Researcher: The target is a bacterial uracil-DNA glycosylase: MTWDLFIEQESHKAYYKSLMDFIKSEELTHDILPPKGYRLSCFNLTPYKDIKVVILGQDPYHNYHQAHGLAFSVLNDKYPPSLKNIYKELISDLGVSYPKTGNLTSWAKQGVFLLNTVLTVRAHEPLSHQKKGWEIFTLEAIKEINKKNDGVVFILWGNHAIRFSKYIDSSKHKIITSVHPSPLSARRGFFGSKPFSKTNEYLKSYGYEPINWDLS

The starting design is a nanobody: EVQLLESGGGEVQPGGSLRLSCAASGFTFTGPTDSWYRQAPGKQREWVSIILSSGSTGYAESVKGRFTISRDNAKNTLYLQMSSLRAEDTAVYYCARRPQLTLRNLEPGEDYWGQGTLVTVKP

Co-folded model of the target and the binder:
Amino acid sequence: MTWDLFIEQESHKAYYKSLMDFIKSEELTHDILPPKGYRLSCFNLTPYKDIKVVILGQDPYHNYHQAHGLAFSVLNDKYPPSLKNIYKELISDLGVSYPKTGNLTSWAKQGVFLLNTVLTVRAHEPLSHQKKGWEIFTLEAIKEINKKNDGVVFILWGNHAIRFSKYIDSSKHKIITSVHPSPLSARRGFFGSKPFSKTNEYLKSYGYEPINWDLS
Amino acid sequence: EVQLLESGGGEVQPGGSLRLSCAASGFTFTGPTDSWYRQAPGKQREWVSIILSSGSTGYAESVKGRFTISRDNAKNTLYLQMSSLRAEDTAVYYCARRPQLTLRNLEPGEDYWGQGTLVTVKP
């Protein structure tokens, strides 16, 4: 399996054609984020064969100059609140330096698949593209990752992401769950959840290189 | 002049087998992505199978396990081995070719098409 083959197979299905028609129609009257060149960044940066870790997000950041196709990752220097809390846990868990970027590309290049379940959004209208077919596409991607012979770590933050655990073979893959890093929930169990060290412990137990989570 | 020419169509009994060929000529690019499509009477053309430049293959769910795509680069020929044929497989089969697949293209299209070959599976 490759991501090229995956996209080709999905592109011939009825839901996918309806989704593309929907997006084209939306672009006539709305600004759609991320920009066209970024919408598949997680697929481009993390080849199917290289996936070690999956982190699920929901939809892209809906303000300009933020989303670039990696869940939780931001292009500008204004870190959204959930990313700030992810960084607080990263420092607490691993003792790394304060990150110098909001851009998580270095994680993606190491095999961290940063997947939003919805890949587009109207500017300033969060969740505006939900239930249009992206969830089918991204679920099929998760199902393909589940088929890998090697164990993959799935980091599932919050109820939206945790609902995907039923599609993941927990006898083969490691599932790490907590409440969402949002300020609305993070104090209820995101802080202290230690997802980064737990991930590296699992990877080491299978003889894999750990993820260098340091963003300095 | 670029050409894709299908052959090997015909009549077959249910459960039977056919091998389709697609001869490619006149192409100047390397690393093609090749596909088979089919069109049943009164229906839209549907994708059947693909072989990437890497040699990786994919199949529509309706033909998975029954059809096998292959390519002979030395003969510049694409094949579709069809087995366990059903009445629903009756269609005109087309080969298609494009230069390269990119991940940035959410809607991969076909650049070149053959003329088609008819496969009839008797009821």

How does it sit?

Modeller: Mostly against helices. Numbering each chain sequentially, without an antibody scheme, binder Arg98 forms a salt bridge with target Glu8, against which binder Ile50 and Pro108 also rest. Framework Tyr37 and Trp47 meet target His12, while Leu103 and Leu106 in CDR3 cover a largely hydrophobic patch. All structures and binding changes here are computed, not measured.

Researcher: Is changing binder leucine 106 to tryptophan likely to gain or lose affinity?

Modeller: Neither; predicted affinity holds, and leucine stays. Tryptophan keeps the backbone hydrogen bond to target Tyr16 and the packing against Met20, Leu40 and Trp134, adding Arg39. Binder Thr33 and Tyr37 gain hydrogen bonds, but binder Glu107 loses its salt bridge to target Lys24, perhaps offsetting them.

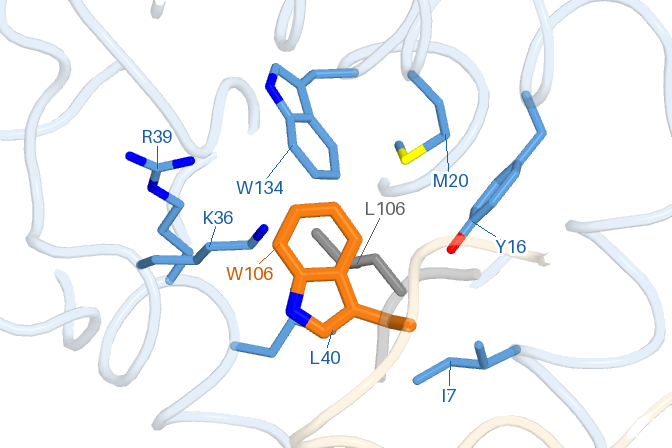
Leucine 106 (gray) to tryptophan (orange), with target residues including Tyr16, Met20, Arg39 and Trp134 in blue. Each close-up shows one of several predicted models, with close polar atoms joined by dashes; a bond that most other predictions lack is treated as absent in the text.

Researcher: Would glycine 58 to glutamine be worth keeping?

Modeller: No, predicted binding declines sharply. This CDR2 glycine only grazes target Leu5 and Gln9, and the candidate cannot be placed reliably. There may be no room for a long side chain.

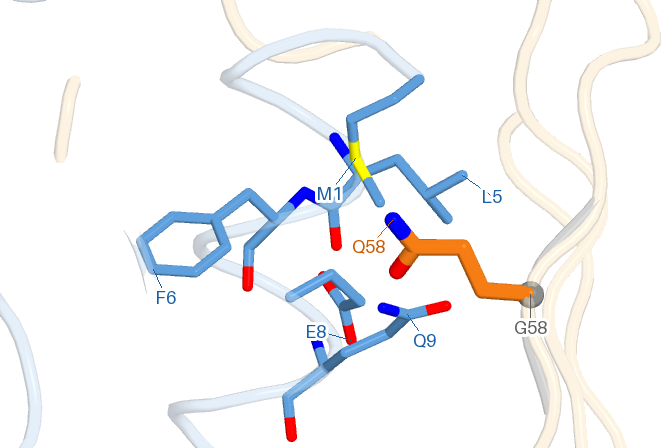
Glycine 58 to glutamine, overlaid on the baseline pose near target Leu5 and Gln9.

Researcher: Does leucine 52 to histidine, with leucine 101 to aspartate, retain less affinity than the baseline?

Modeller: Yes, far less is predicted, and the pose is uncertain. Binder Leu52 lies against target Leu5, while Leu101 brushes target Asp4 and Glu8. Those acids could repel an aspartate, though either substitution may be responsible.

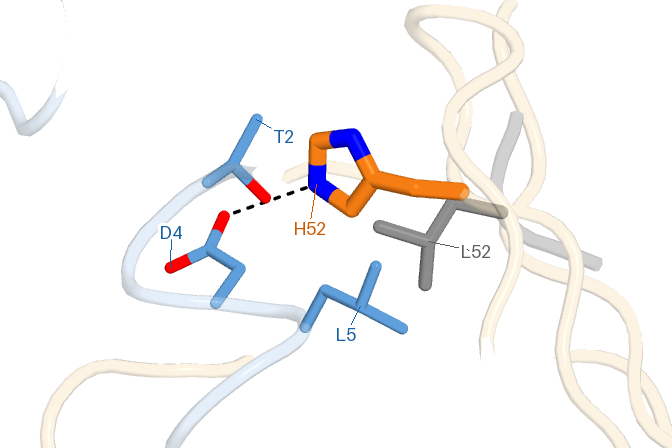
Leucine 52 to histidine, beside target Thr2, Asp4 and Leu5.

Researcher: Should proline 108 to glycine raise or lower affinity?

Modeller: Expected affinity barely moves, so proline stays. This CDR3 position loses contact with target Glu8, but binder Thr33 settles against that residue, and binder Tyr37 and Ile50 gain contacts with target His12, which may compensate.

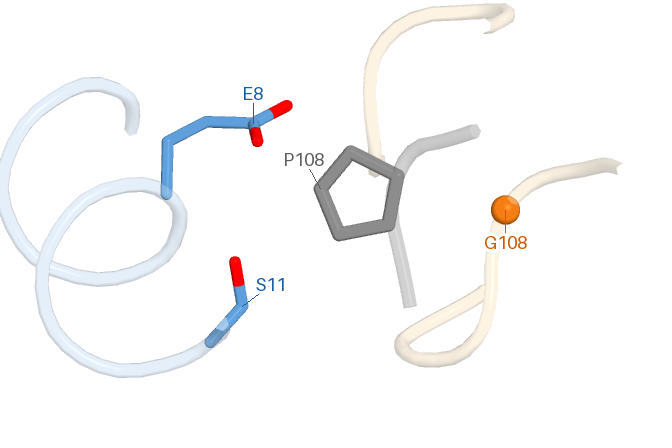
Proline 108 to glycine, near target Glu8 and Ser11.

Researcher: Would leucine 106 to isoleucine be worth adopting?

Modeller: Yes, predicted binding improves greatly, and this becomes the baseline. Isoleucine keeps the backbone bond to target Tyr16 and the packing against Met20, Leu40 and Trp134, and also reaches Ile7. Branching nearer the backbone may fit this hydrophobic patch better. Binder Glu107 eases off target Met20, while binder Thr33 and Tyr37 gain hydrogen bonds to target Glu8 and His12. Those bonds also appear with tryptophan, so they are unlikely to explain the gain alone.

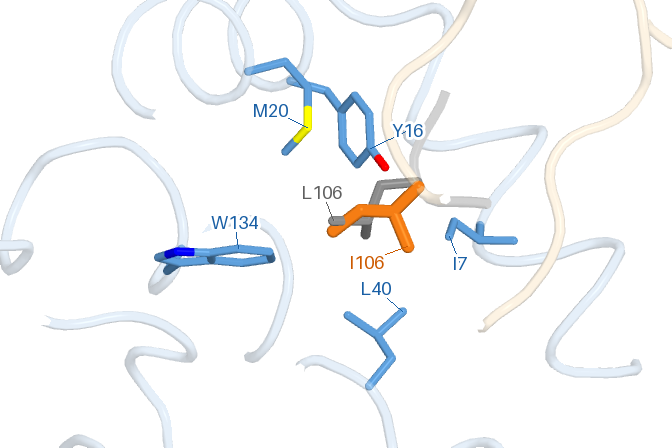
Leucine 106 to isoleucine, among target Ile7, Tyr16, Met20, Leu40 and Trp134.

Researcher: Does leucine 52 to phenylalanine, with leucine 103 to valine, hold less affinity than that baseline?

Modeller: Yes, modelled affinity falls. In the baseline, Leu52 touches target Asp4, Leu5 and Glu8; phenylalanine loses Glu8. Valine keeps target Phe43 and Asn44 but trades Trp3 for Ile7. Binder Thr33 also releases Glu8, and Tyr37 loses its packing against target His12. Both substitutions remain hydrophobic, suggesting that shape matters too.

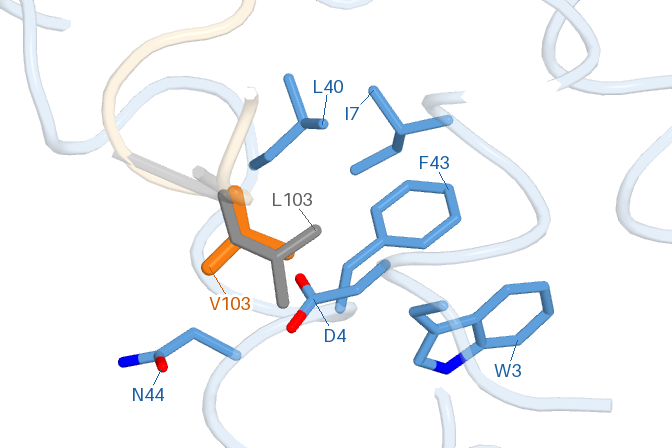
Leucine 103 to valine, near target Trp3, Ile7, Phe43 and Asn44.

Researcher: Is leucine 103 to arginine, with glutamate 107 to glycine, likely to gain or lose affinity?

Modeller: It is predicted to lose heavily, with no dependable pose. Binder Leu103 nestles against target Trp3, Phe43 and Asn44, whereas Glu107 only skims target Met20 and Lys24. Burying a charge at 103 is a plausible cause, although glycine could also loosen the loop.

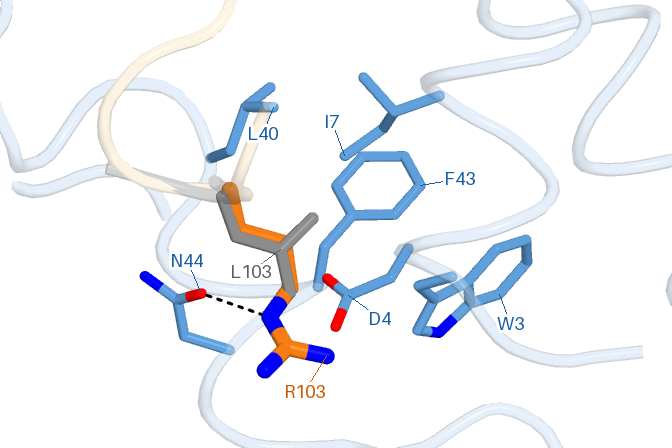
Leucine 103 to arginine, near target Trp3, Asp4, Phe43 and Asn44.

Researcher: Would arginine 98 to serine, with isoleucine 106 to lysine, be worth keeping?

Modeller: No, computed binding drops steeply, and the placement is unresolved. Serine cannot replace binder Arg98's salt bridge to target Glu8, and is probably too short for its hydrogen bonds to Ser11 and His12. Lysine brings charge to the hydrophobic patch. Either could be costly.

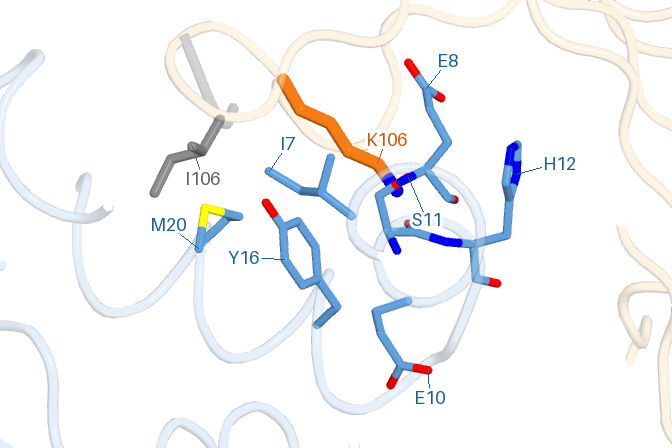
Isoleucine 106 to lysine, overlaid on the baseline pose with target Ile7, Tyr16 and Met20.

Researcher: Does arginine 104 to asparagine retain less affinity than the baseline?

Modeller: No, about the same is predicted, and arginine stays. This CDR3 residue swaps a hydrogen bond to the backbone of target Gly37 for one to Asn44, and binder Leu103 picks up target Ile7. The positive charge seems dispensable.

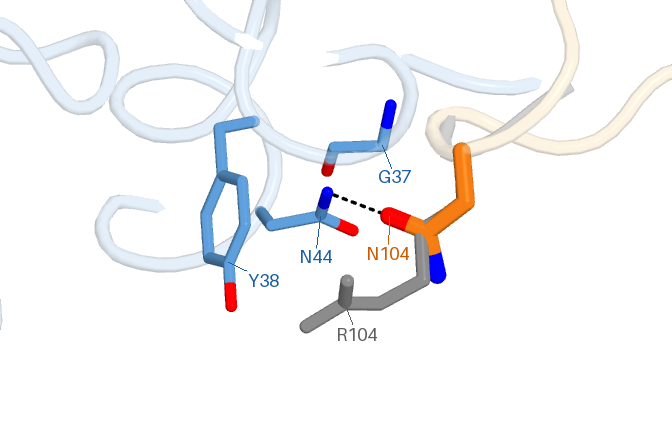
Arginine 104 to asparagine, beside target Gly37, Tyr38 and Asn44.

Researcher: Which way should isoleucine 50 to glutamate move affinity?

Modeller: Far down, by prediction, with no convincing pose. Ile50 in CDR2 rests against target Glu8 and His12. Glutamate would put a partly buried negative charge beside Glu8, probably repelling it.

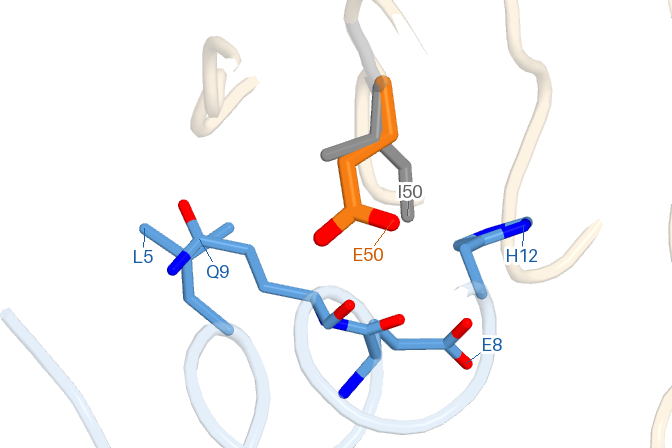
Isoleucine 50 to glutamate, overlaid on the baseline pose near target Glu8 and His12.

Researcher: Would leucine 52 to arginine, with arginine 98 to tyrosine, merit adoption?

Modeller: No, expected binding is much weaker, and no reliable arrangement emerges. Tyrosine removes the charge that pairs with target Glu8, while arginine at 52 may disturb packing against target Leu5 despite the nearby acids. Their effects cannot be separated.

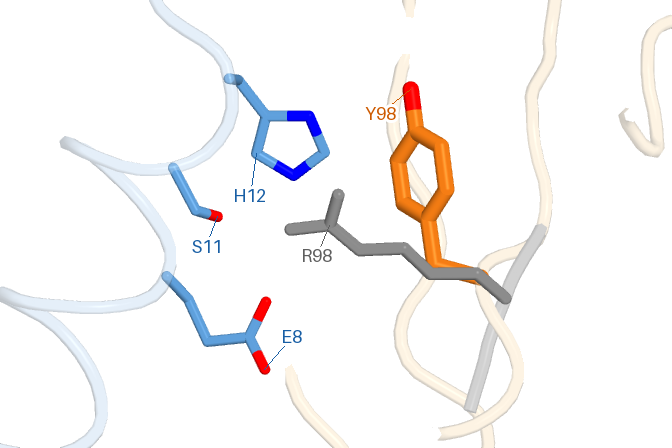
Arginine 98 to tyrosine, overlaid on the baseline pose near target Glu8, Ser11 and His12.

Researcher: Does leucine 52 to serine, with arginine 104 to isoleucine, keep less affinity?

Modeller: Yes, predicted affinity is lower. Serine gives up leucine's contacts with target Asp4, Leu5 and Glu8, and isoleucine merely brushes target Gly37, without the hydrogen bond. Binder Ser56 newly meets target Leu5, apparently too little to compensate.

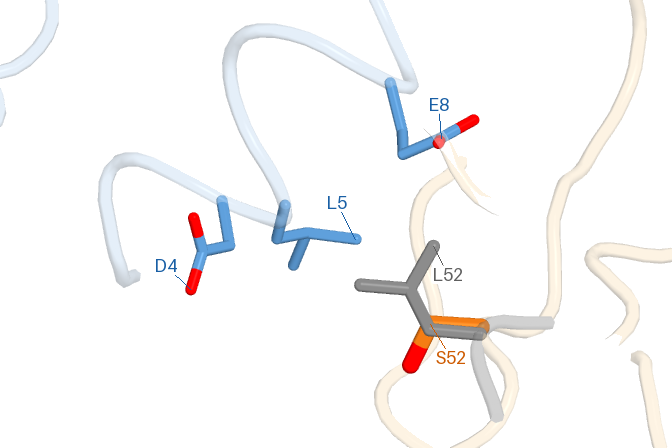
Leucine 52 to serine, beside target Asp4, Leu5 and Glu8.

Researcher: Is glutamate 107 to tryptophan likely to gain or lose affinity?

Modeller: It is expected to lose affinity. Where glutamate hardly engages, tryptophan lies against target Met20, Ile23 and Lys24. However, binder Ile106 loses target Trp134, so the bulky ring may pull its neighbour out of a more valuable fit.

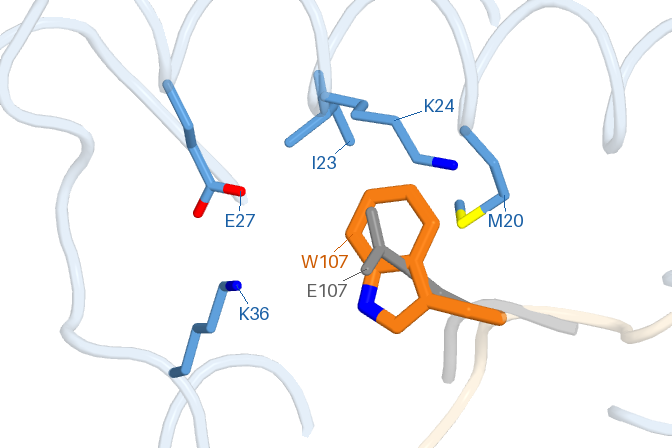
Glutamate 107 to tryptophan, near target Met20, Ile23 and Lys24.

Researcher: Would isoleucine 50 to lysine, with isoleucine 106 to methionine, be worth keeping?

Modeller: No, modelled binding falls greatly, leaving the pose in doubt. Lysine might complement target Glu8, but could sacrifice isoleucine's compact packing there and at His12. Methionine is hydrophobic but more flexible, and may fit less well near target Ile7 and Trp134. Neither can be blamed alone.

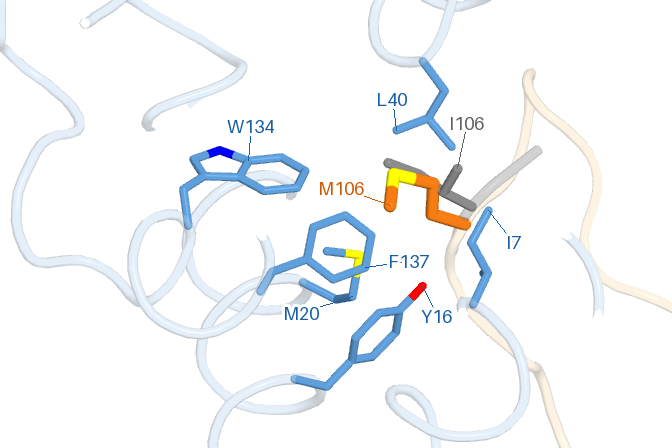
Isoleucine 106 to methionine, among target Ile7, Met20, Leu40 and Trp134.

Researcher: Does glycine 31 to asparagine, with serine 56 to glutamate, retain less affinity than the baseline?

Modeller: No, it is predicted to hold more, and both substitutions are kept. Neither original residue has a stable target contact. Glu56 in CDR2 now touches and hydrogen-bonds to target Thr2, probably thanks to its longer reach, while Asn31 in CDR1 remains unengaged. The contacts point toward Glu56, but no candidate isolates it.

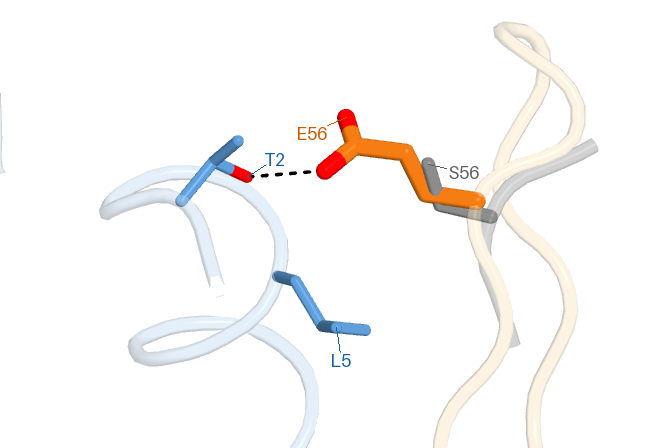
Serine 56 to glutamate, beside target Thr2 and Leu5.

Researcher: Which candidate ranks highest overall?

Modeller: The one carrying Asn31, Glu56 and Ile106, with a confidently modelled interface and far better predicted binding than the start: EVQLLESGGGEVQPGGSLRLSCAASGFTFTNPTDSWYRQAPGKQREWVSIILSSGETGYAESVKGRFTISRDNAKNTLYLQMSSLRAEDTAVYYCARRPQLTLRNIEPGEDYWGQGTLVTVKP

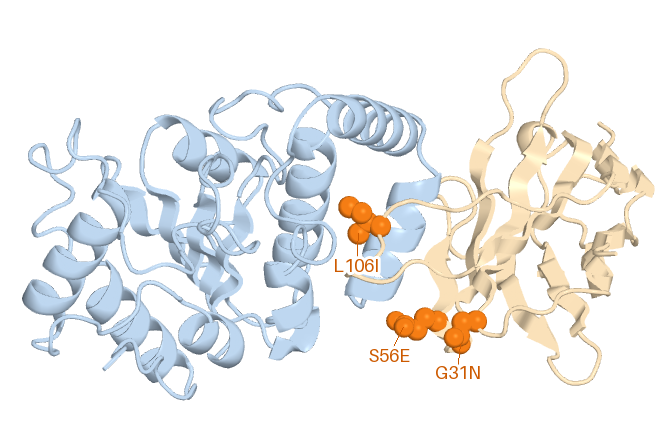
The final complex, with the target pale blue, the binder pale orange and the side chains that differ from the start as orange spheres.

Researcher: What does this target want from a binder?

Modeller: The predictions favor a close fit in two areas. Around target Glu8 and His12, they favor a positive Arg98, a compact, uncharged Ile50, aromatic Tyr37 and Trp47, and hydrogen bonds from Thr33 and Ser35. On the hydrophobic patch, they favor well-shaped aliphatic side chains: Leu103 against target Trp3 and Phe43, and especially Ile106 against target Ile7, Met20, Leu40 and Trp134.

At the edge, they favor keeping binder Leu52 and Gly58, and possibly a polar side chain at 56 long enough to reach target Thr2. They disfavor glutamate at binder position 50, glutamine at 58 and tryptophan at 107. Paired substitutions also caution against removing Arg98 or placing charge at 103 or 106. Extra contacts alone do not ensure better predicted binding, particularly when they come at a neighbour's expense.